# Mutations in a minibinder against a Mut7-C RNAse domain-containing protein

The binder covered an extended surface on a Mut7-C RNAse domain-containing protein from Pseudomonadota, running from the target's N-terminal region across a pair of helices to a strand and a proline-rich loop. The starting design was a 67-residue minibinder of two helices. All structures, and every gain or loss in binding, came from computation rather than measurement.

Target sequence: MKLLCDEMLKGLARWLRTSGYDVAMEPDGRPDRQLVARALAEGRVLLTRDRFLLQIRDAMRVTVLLEGNGVESCAREITRKLDIDWLLNPFTRCSLCNSPLIEAEPSPQWPPDIRKAYRCPCCNKFYWQGGHVERMRQKLECWQTEFR

Starting binder: NASSSSSAARARRMRRVAAFFEKQQEELEERLEEMLKNGASPEDIRIILAMLQELLDEEEEVLDDFN

Each mutant was built on the running best and compared with it. Mutated positions always belong to the binder.

## The second helix

The first mutant combined L49Y and L63Q. L49 had rested against target P111 and W128, and L63 against target R14. Introducing the pair brought a predicted decline in binding. No reliable pose emerged, though tyrosine may have been too bulky or polar for the leucine's site.

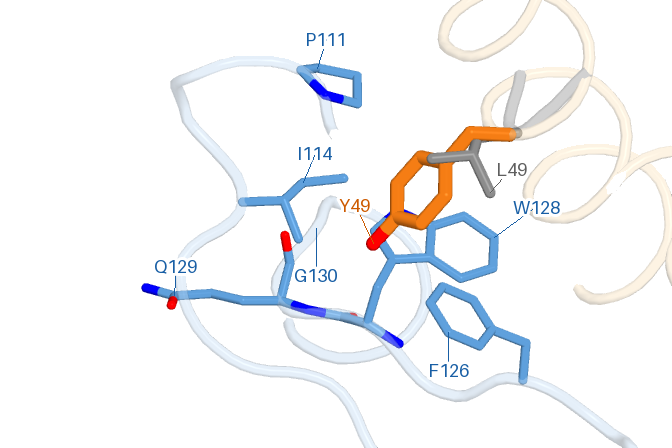
L49Y overlaid near target P111, F126 and W128, with the old side chain gray, the new one orange and target residues blue. These views use one predicted model apiece and draw its polar contacts as dashes; the text counts only contacts that most of the models share.

L49D changed the same leucine, together with E60M, whose glutamate had lain against target W15 and paired with target K139. Predicted affinity was reduced, and the binder could not be placed with confidence. Putting a charge beside proline and tryptophan rings was plausibly costly.

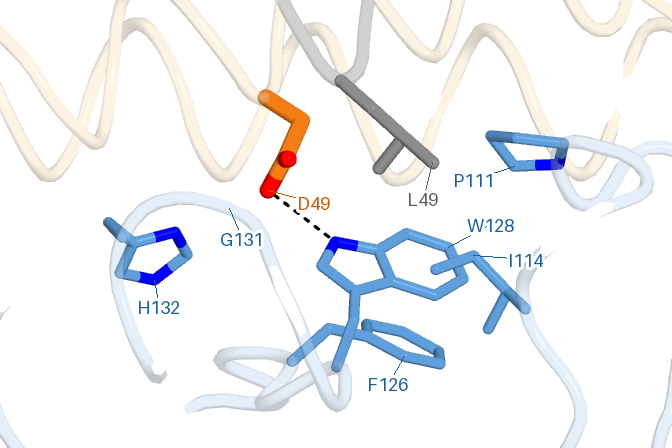
L49D near target P111, F126 and W128.

E33D shortened a residue that only grazed target N124, while R46M replaced an arginine that lay on target P111 and formed a salt bridge with target D113. In this mutant, modelled recognition was poorer than in the running best. The pose was uncertain, but methionine could not have kept that salt bridge.

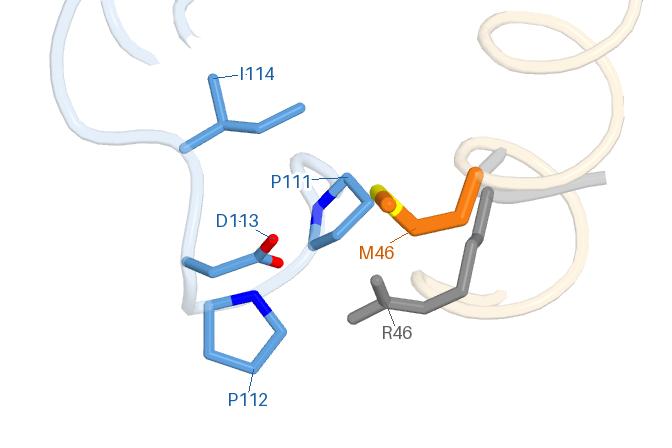
R46M overlaid near target P111 and D113.

## The C-terminal end and the adjoining first helix

Q53R was paired with N67Y. Q53 had contacted target W128 and hydrogen-bonded to the backbone of target G131 and H132, while N67 had bonded to target R49, N69 and G70. The prediction was reduced binding, with no dependable pose. Either larger side chain might have crowded these close polar contacts.

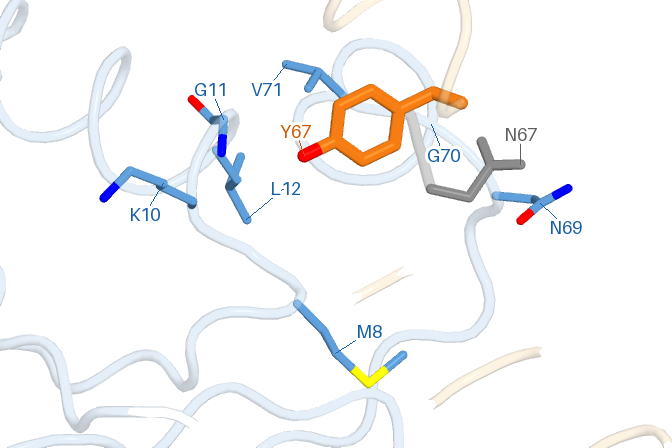
N67Y overlaid near target M8, N69, G70 and V71.

M14D and L63E made acids of a methionine that brushed target E7, M8 and K10 and the leucine on target R14. Applied together, they yielded a looser predicted binder whose placement was unresolved. Lost nonpolar contact may have outweighed any attraction to the target's basic residues.

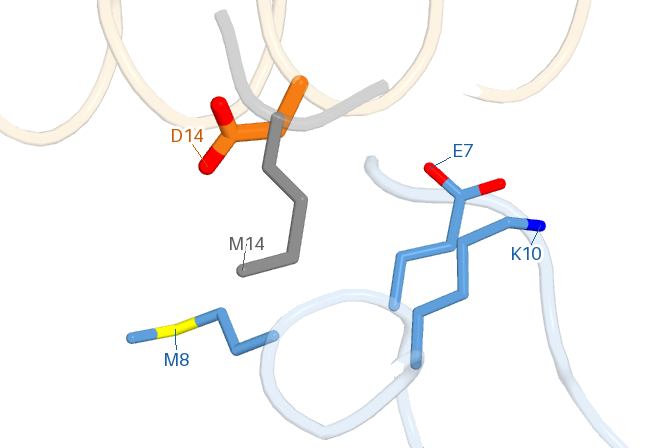
M14D overlaid near target E7, M8 and K10.

R46M, at the arginine paired with target D113, returned with F66V, at a phenylalanine in marginal contact with target G70 and V71. Introducing both lowered predicted binding and left no trustworthy pose. The repeated loss with R46M suggested a role for the salt bridge, without isolating it.

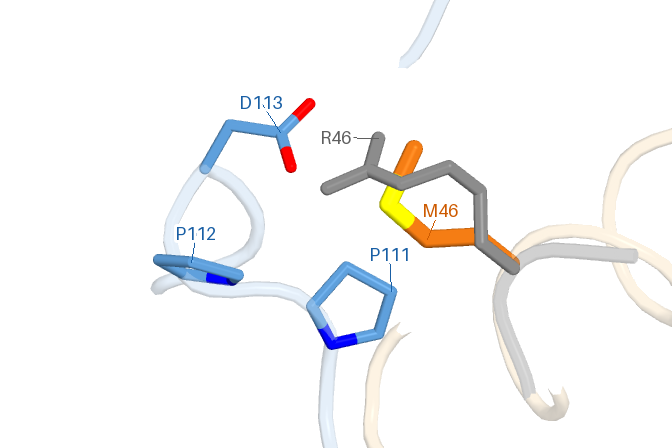
R46M overlaid near target P111, P112 and D113.

A11L enlarged an alanine that scarcely reached target M8 and D28, and N67T replaced the asparagine bonded to target R49, N69 and G70. Predicted affinity improved, and this mutant became the running best. L11 packed against target E7 and M8. T67 hydrogen-bonded to the backbone of target M8, G11 and L12, the latter two through its own backbone, and lay against target R49, G70 and C74. Binder D64 also gained a backbone bond to target V71. Leucine probably filled spare room, and compact threonine may have let the terminus settle closer, but their contributions were not separated.

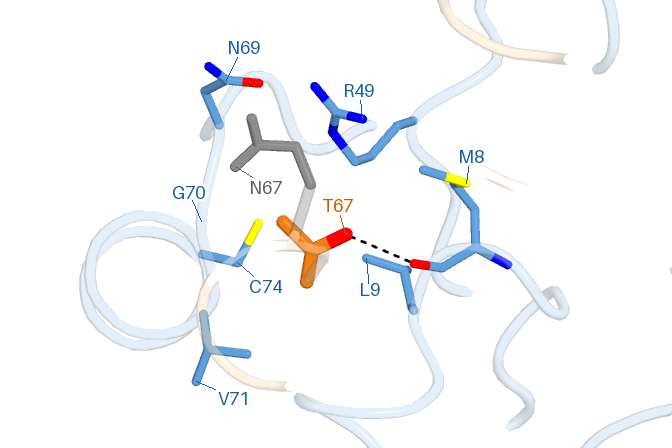
N67T overlaid near target M8, R49, G70 and C74.

## The helix centers and the connecting loop

The next mutant carried M14D, L52V and L56E. M14 now lay on target E7 and K10, both leucines on target W128, and L56 also on target H132. Modelled recognition was far poorer than in the running best, with no credible pose. Reduced cover of the tryptophan, or an acid placed beside target E7, could have been responsible.

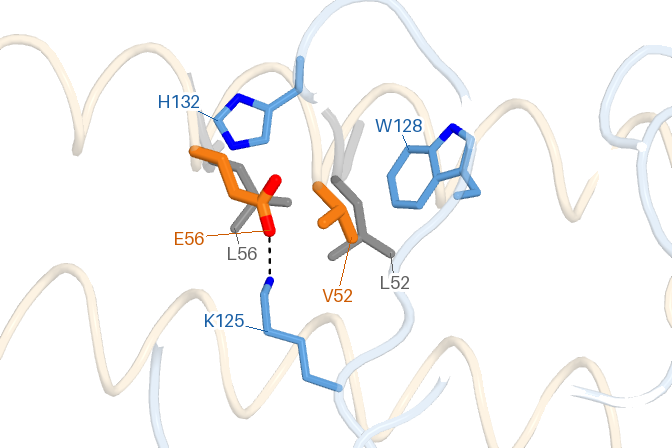
L52V and L56E near target K125, W128 and H132.

P42D replaced a proline against target Q109, and Q53R again removed the glutamine bonded to the target backbone at G131 and H132. The calculation indicated greatly reduced binding and gave no firm placement. Arginine may have been ill suited to backbone amides near target R135, although P42D could also have contributed.

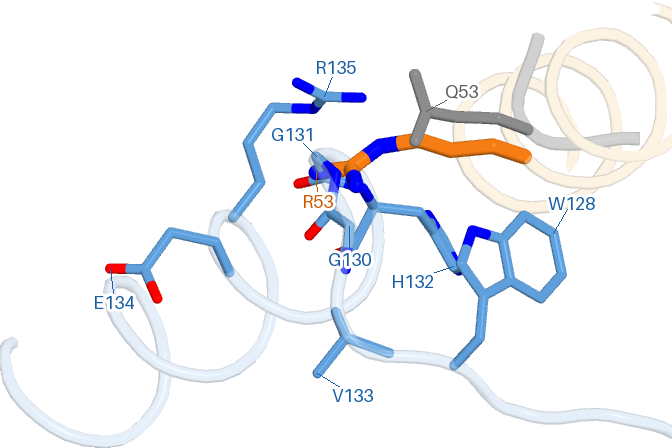
Q53R overlaid near target G131, H132 and R135.

L36F and A40V enlarged residues whose backbones hydrogen-bonded to target Q109, which the L36 side chain also touched. They yielded a much looser predicted binder with an indeterminate pose. Added bulk may have disturbed the binder's turn between its helices.

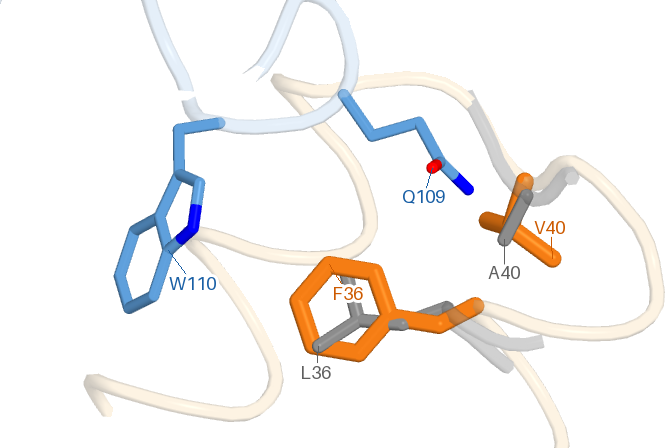
L36F and A40V overlaid near target Q109 and W110.

E29T changed a glutamate lying on target K125, and Q53D changed the glutamine at target W128, G131 and H132. Introducing them produced a large predicted improvement in binding, and both were carried forward. T29 packed on target F126, while D53 kept the backbone bonds to target G131 and H132. Binder E33 gained a salt bridge to target R119, and binder L36 moved onto target W110 as it and binder A40 lost their bonds to target Q109. A short acid should suit backbone amides at the start of a helix, consistent with the poorer arginine mutants, but E29T may have shared the credit.

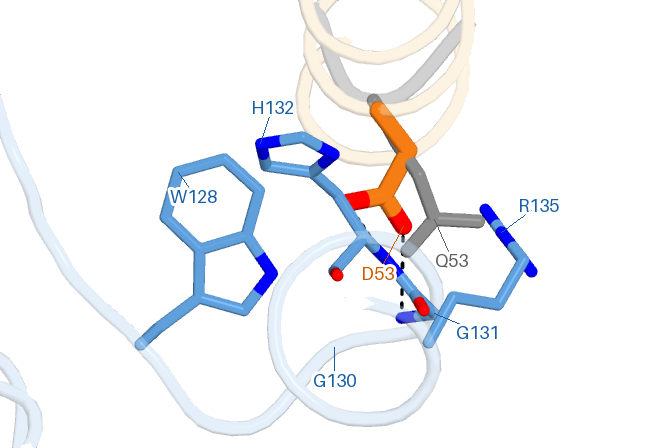
Q53D near target W128, G131, H132 and R135.

## Contacts along both helices

M14K, E60N and L63H were made together. M14 had touched target E7, M8 and K10; E60 had contacted target W15 and H132 and paired with target K139; and L63 had lain on target K10 and R14. Predicted affinity fell sharply, and no pose was convincing. The loss of nonpolar packing at 14 and 63 was one possible cause.

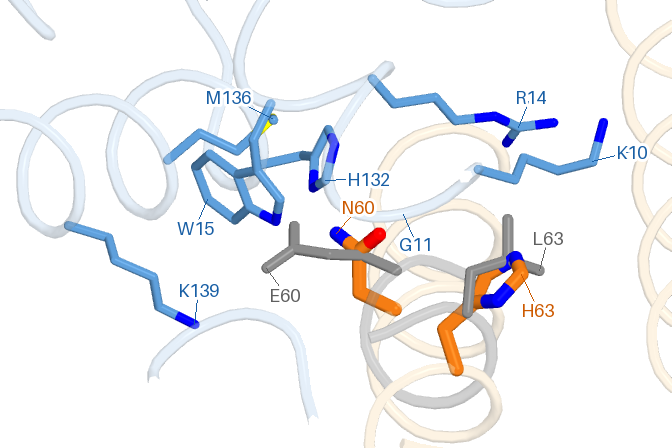
E60N and L63H overlaid near target K10, R14, W15 and K139.

L49R altered the leucine now nestled against target W110, P111 and W128, and L63M the one on target K10 and R14. In this mutant, computed recognition was far below that of the running best, without a settled pose. As with tyrosine and aspartate, a polar group at 49 probably suited the ring-lined site poorly.

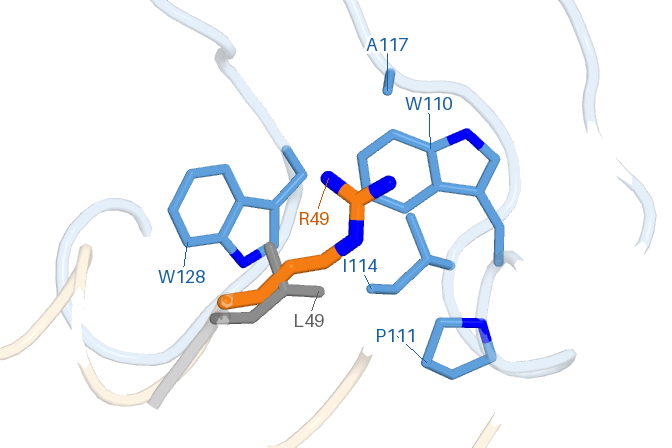
L49R overlaid near target W110, P111 and W128.

L32R replaced a leucine on target F126, and R46K the arginine on target P111 and D113. The prediction was a large reduction in binding, with no reliable placement. Lysine preserved the charge, so the loss might have reflected a need for arginine's shape at 46 or for a nonpolar residue at 32.

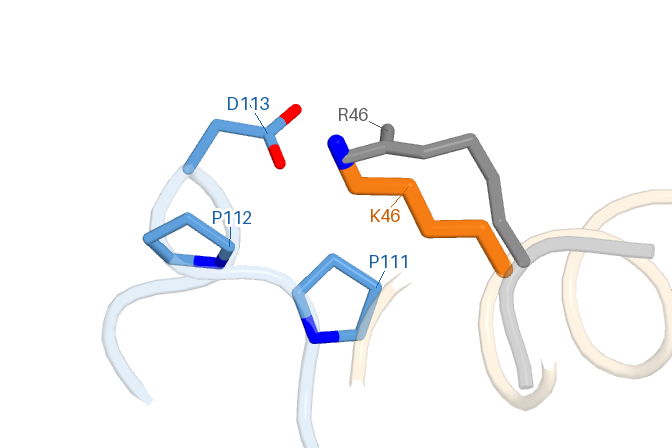
R46K overlaid near target P111 and D113.

R15T removed an arginine that touched target D28 and paired with target E7, while I45S removed an isoleucine on target Q109 and P111. Together they yielded a far looser predicted binder. Neither new residue kept a persistent contact, the pose shifted, and the bridge from binder E33 to target R119 disappeared. Shortening both side chains apparently released anchors at opposite ends of the interface.

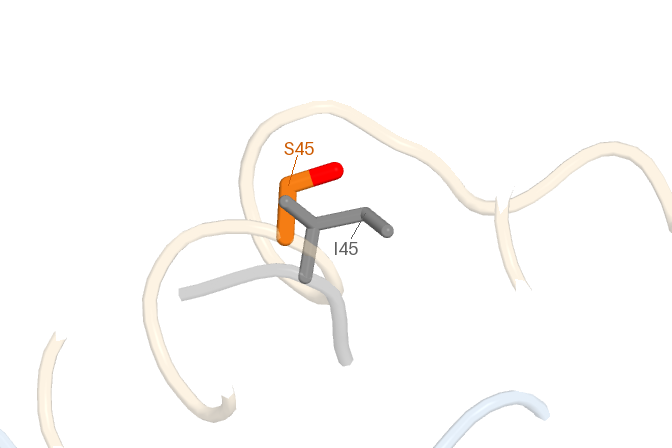
I45S in overlay, with no target residue near enough to be drawn.

I45V, L56N and E60F changed the same isoleucine, the leucine on target H132, and the glutamate at target W15, H132 and K139. Introducing them improved predicted binding, and the mutant became the running best. V45 retained the packing that serine had lost, and N56 hydrogen-bonded to target K125 while still touching H132. F60 gave up the salt bridge but packed against target R14, W15, H132 and M136. Binder A40 regained its bond to target Q109, whereas binder D64 lost its bond to target V71. An aromatic ring may have filled the site at 60 better than glutamate, methionine or asparagine, although no mutant tested it alone.

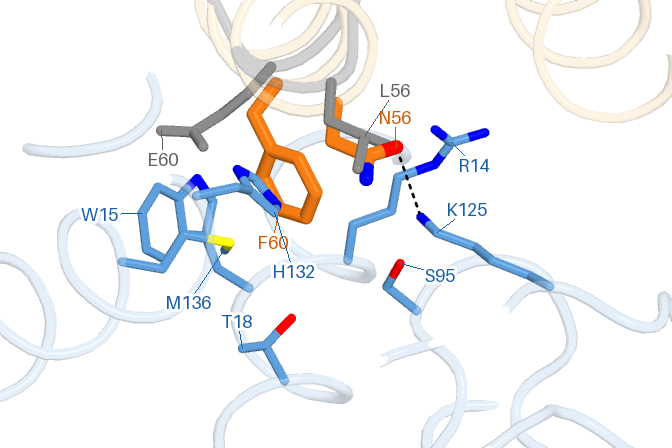
E60F and L56N near target R14, W15, K125, H132 and M136.

## The interface as a whole

The best design carried A11L, E29T, I45V, Q53D, L56N, E60F and N67T. Its predicted binding was far better than that of the starting design, and its interface was modelled with confidence.

Final binder: NASSSSSAARLRRMRRVAAFFEKQQEELTERLEEMLKNGASPEDVRIILAMLDELNDEEFEVLDDFT

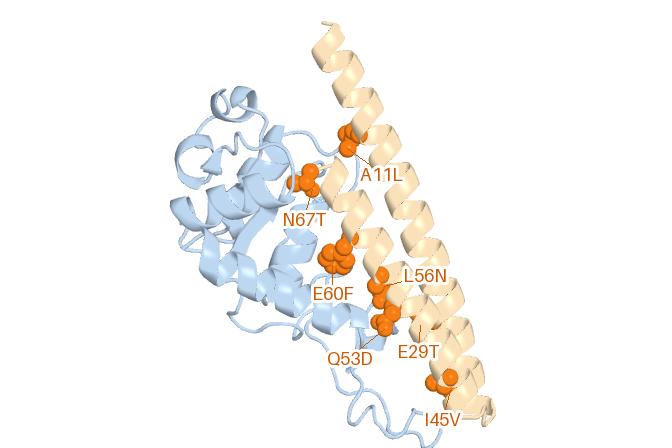
The final complex, with the target pale blue, the binder pale orange and side chains that differ from the start as orange spheres.

Because mutations always came in groups, preferences at single positions remained inferences. The predictions favored nonpolar binder residues over the target's rings: leucines at 32, 36, 49 and 52 against target W110, P111, F126 and W128, valine or isoleucine at 45, and phenylalanine at 60 beside target W15 and M136. They also favored binder L11, M14 and L63 along the target's N-terminal region.

Around this packing, the preferred polar residues were a short acid at 53 for the backbone of target G131 and H132, asparagine at 56 for target K125, and compact threonines at 29 and 67. Binder R15, E33 and R46 supplied salt bridges to target E7 and D28, R119, and D113, respectively. The predictions argued against charge at 14, 32 or 49, arginine at 53, added bulk at 36, 40 or 67, serine at 45, and the replacements tried for R15, R46 and L63.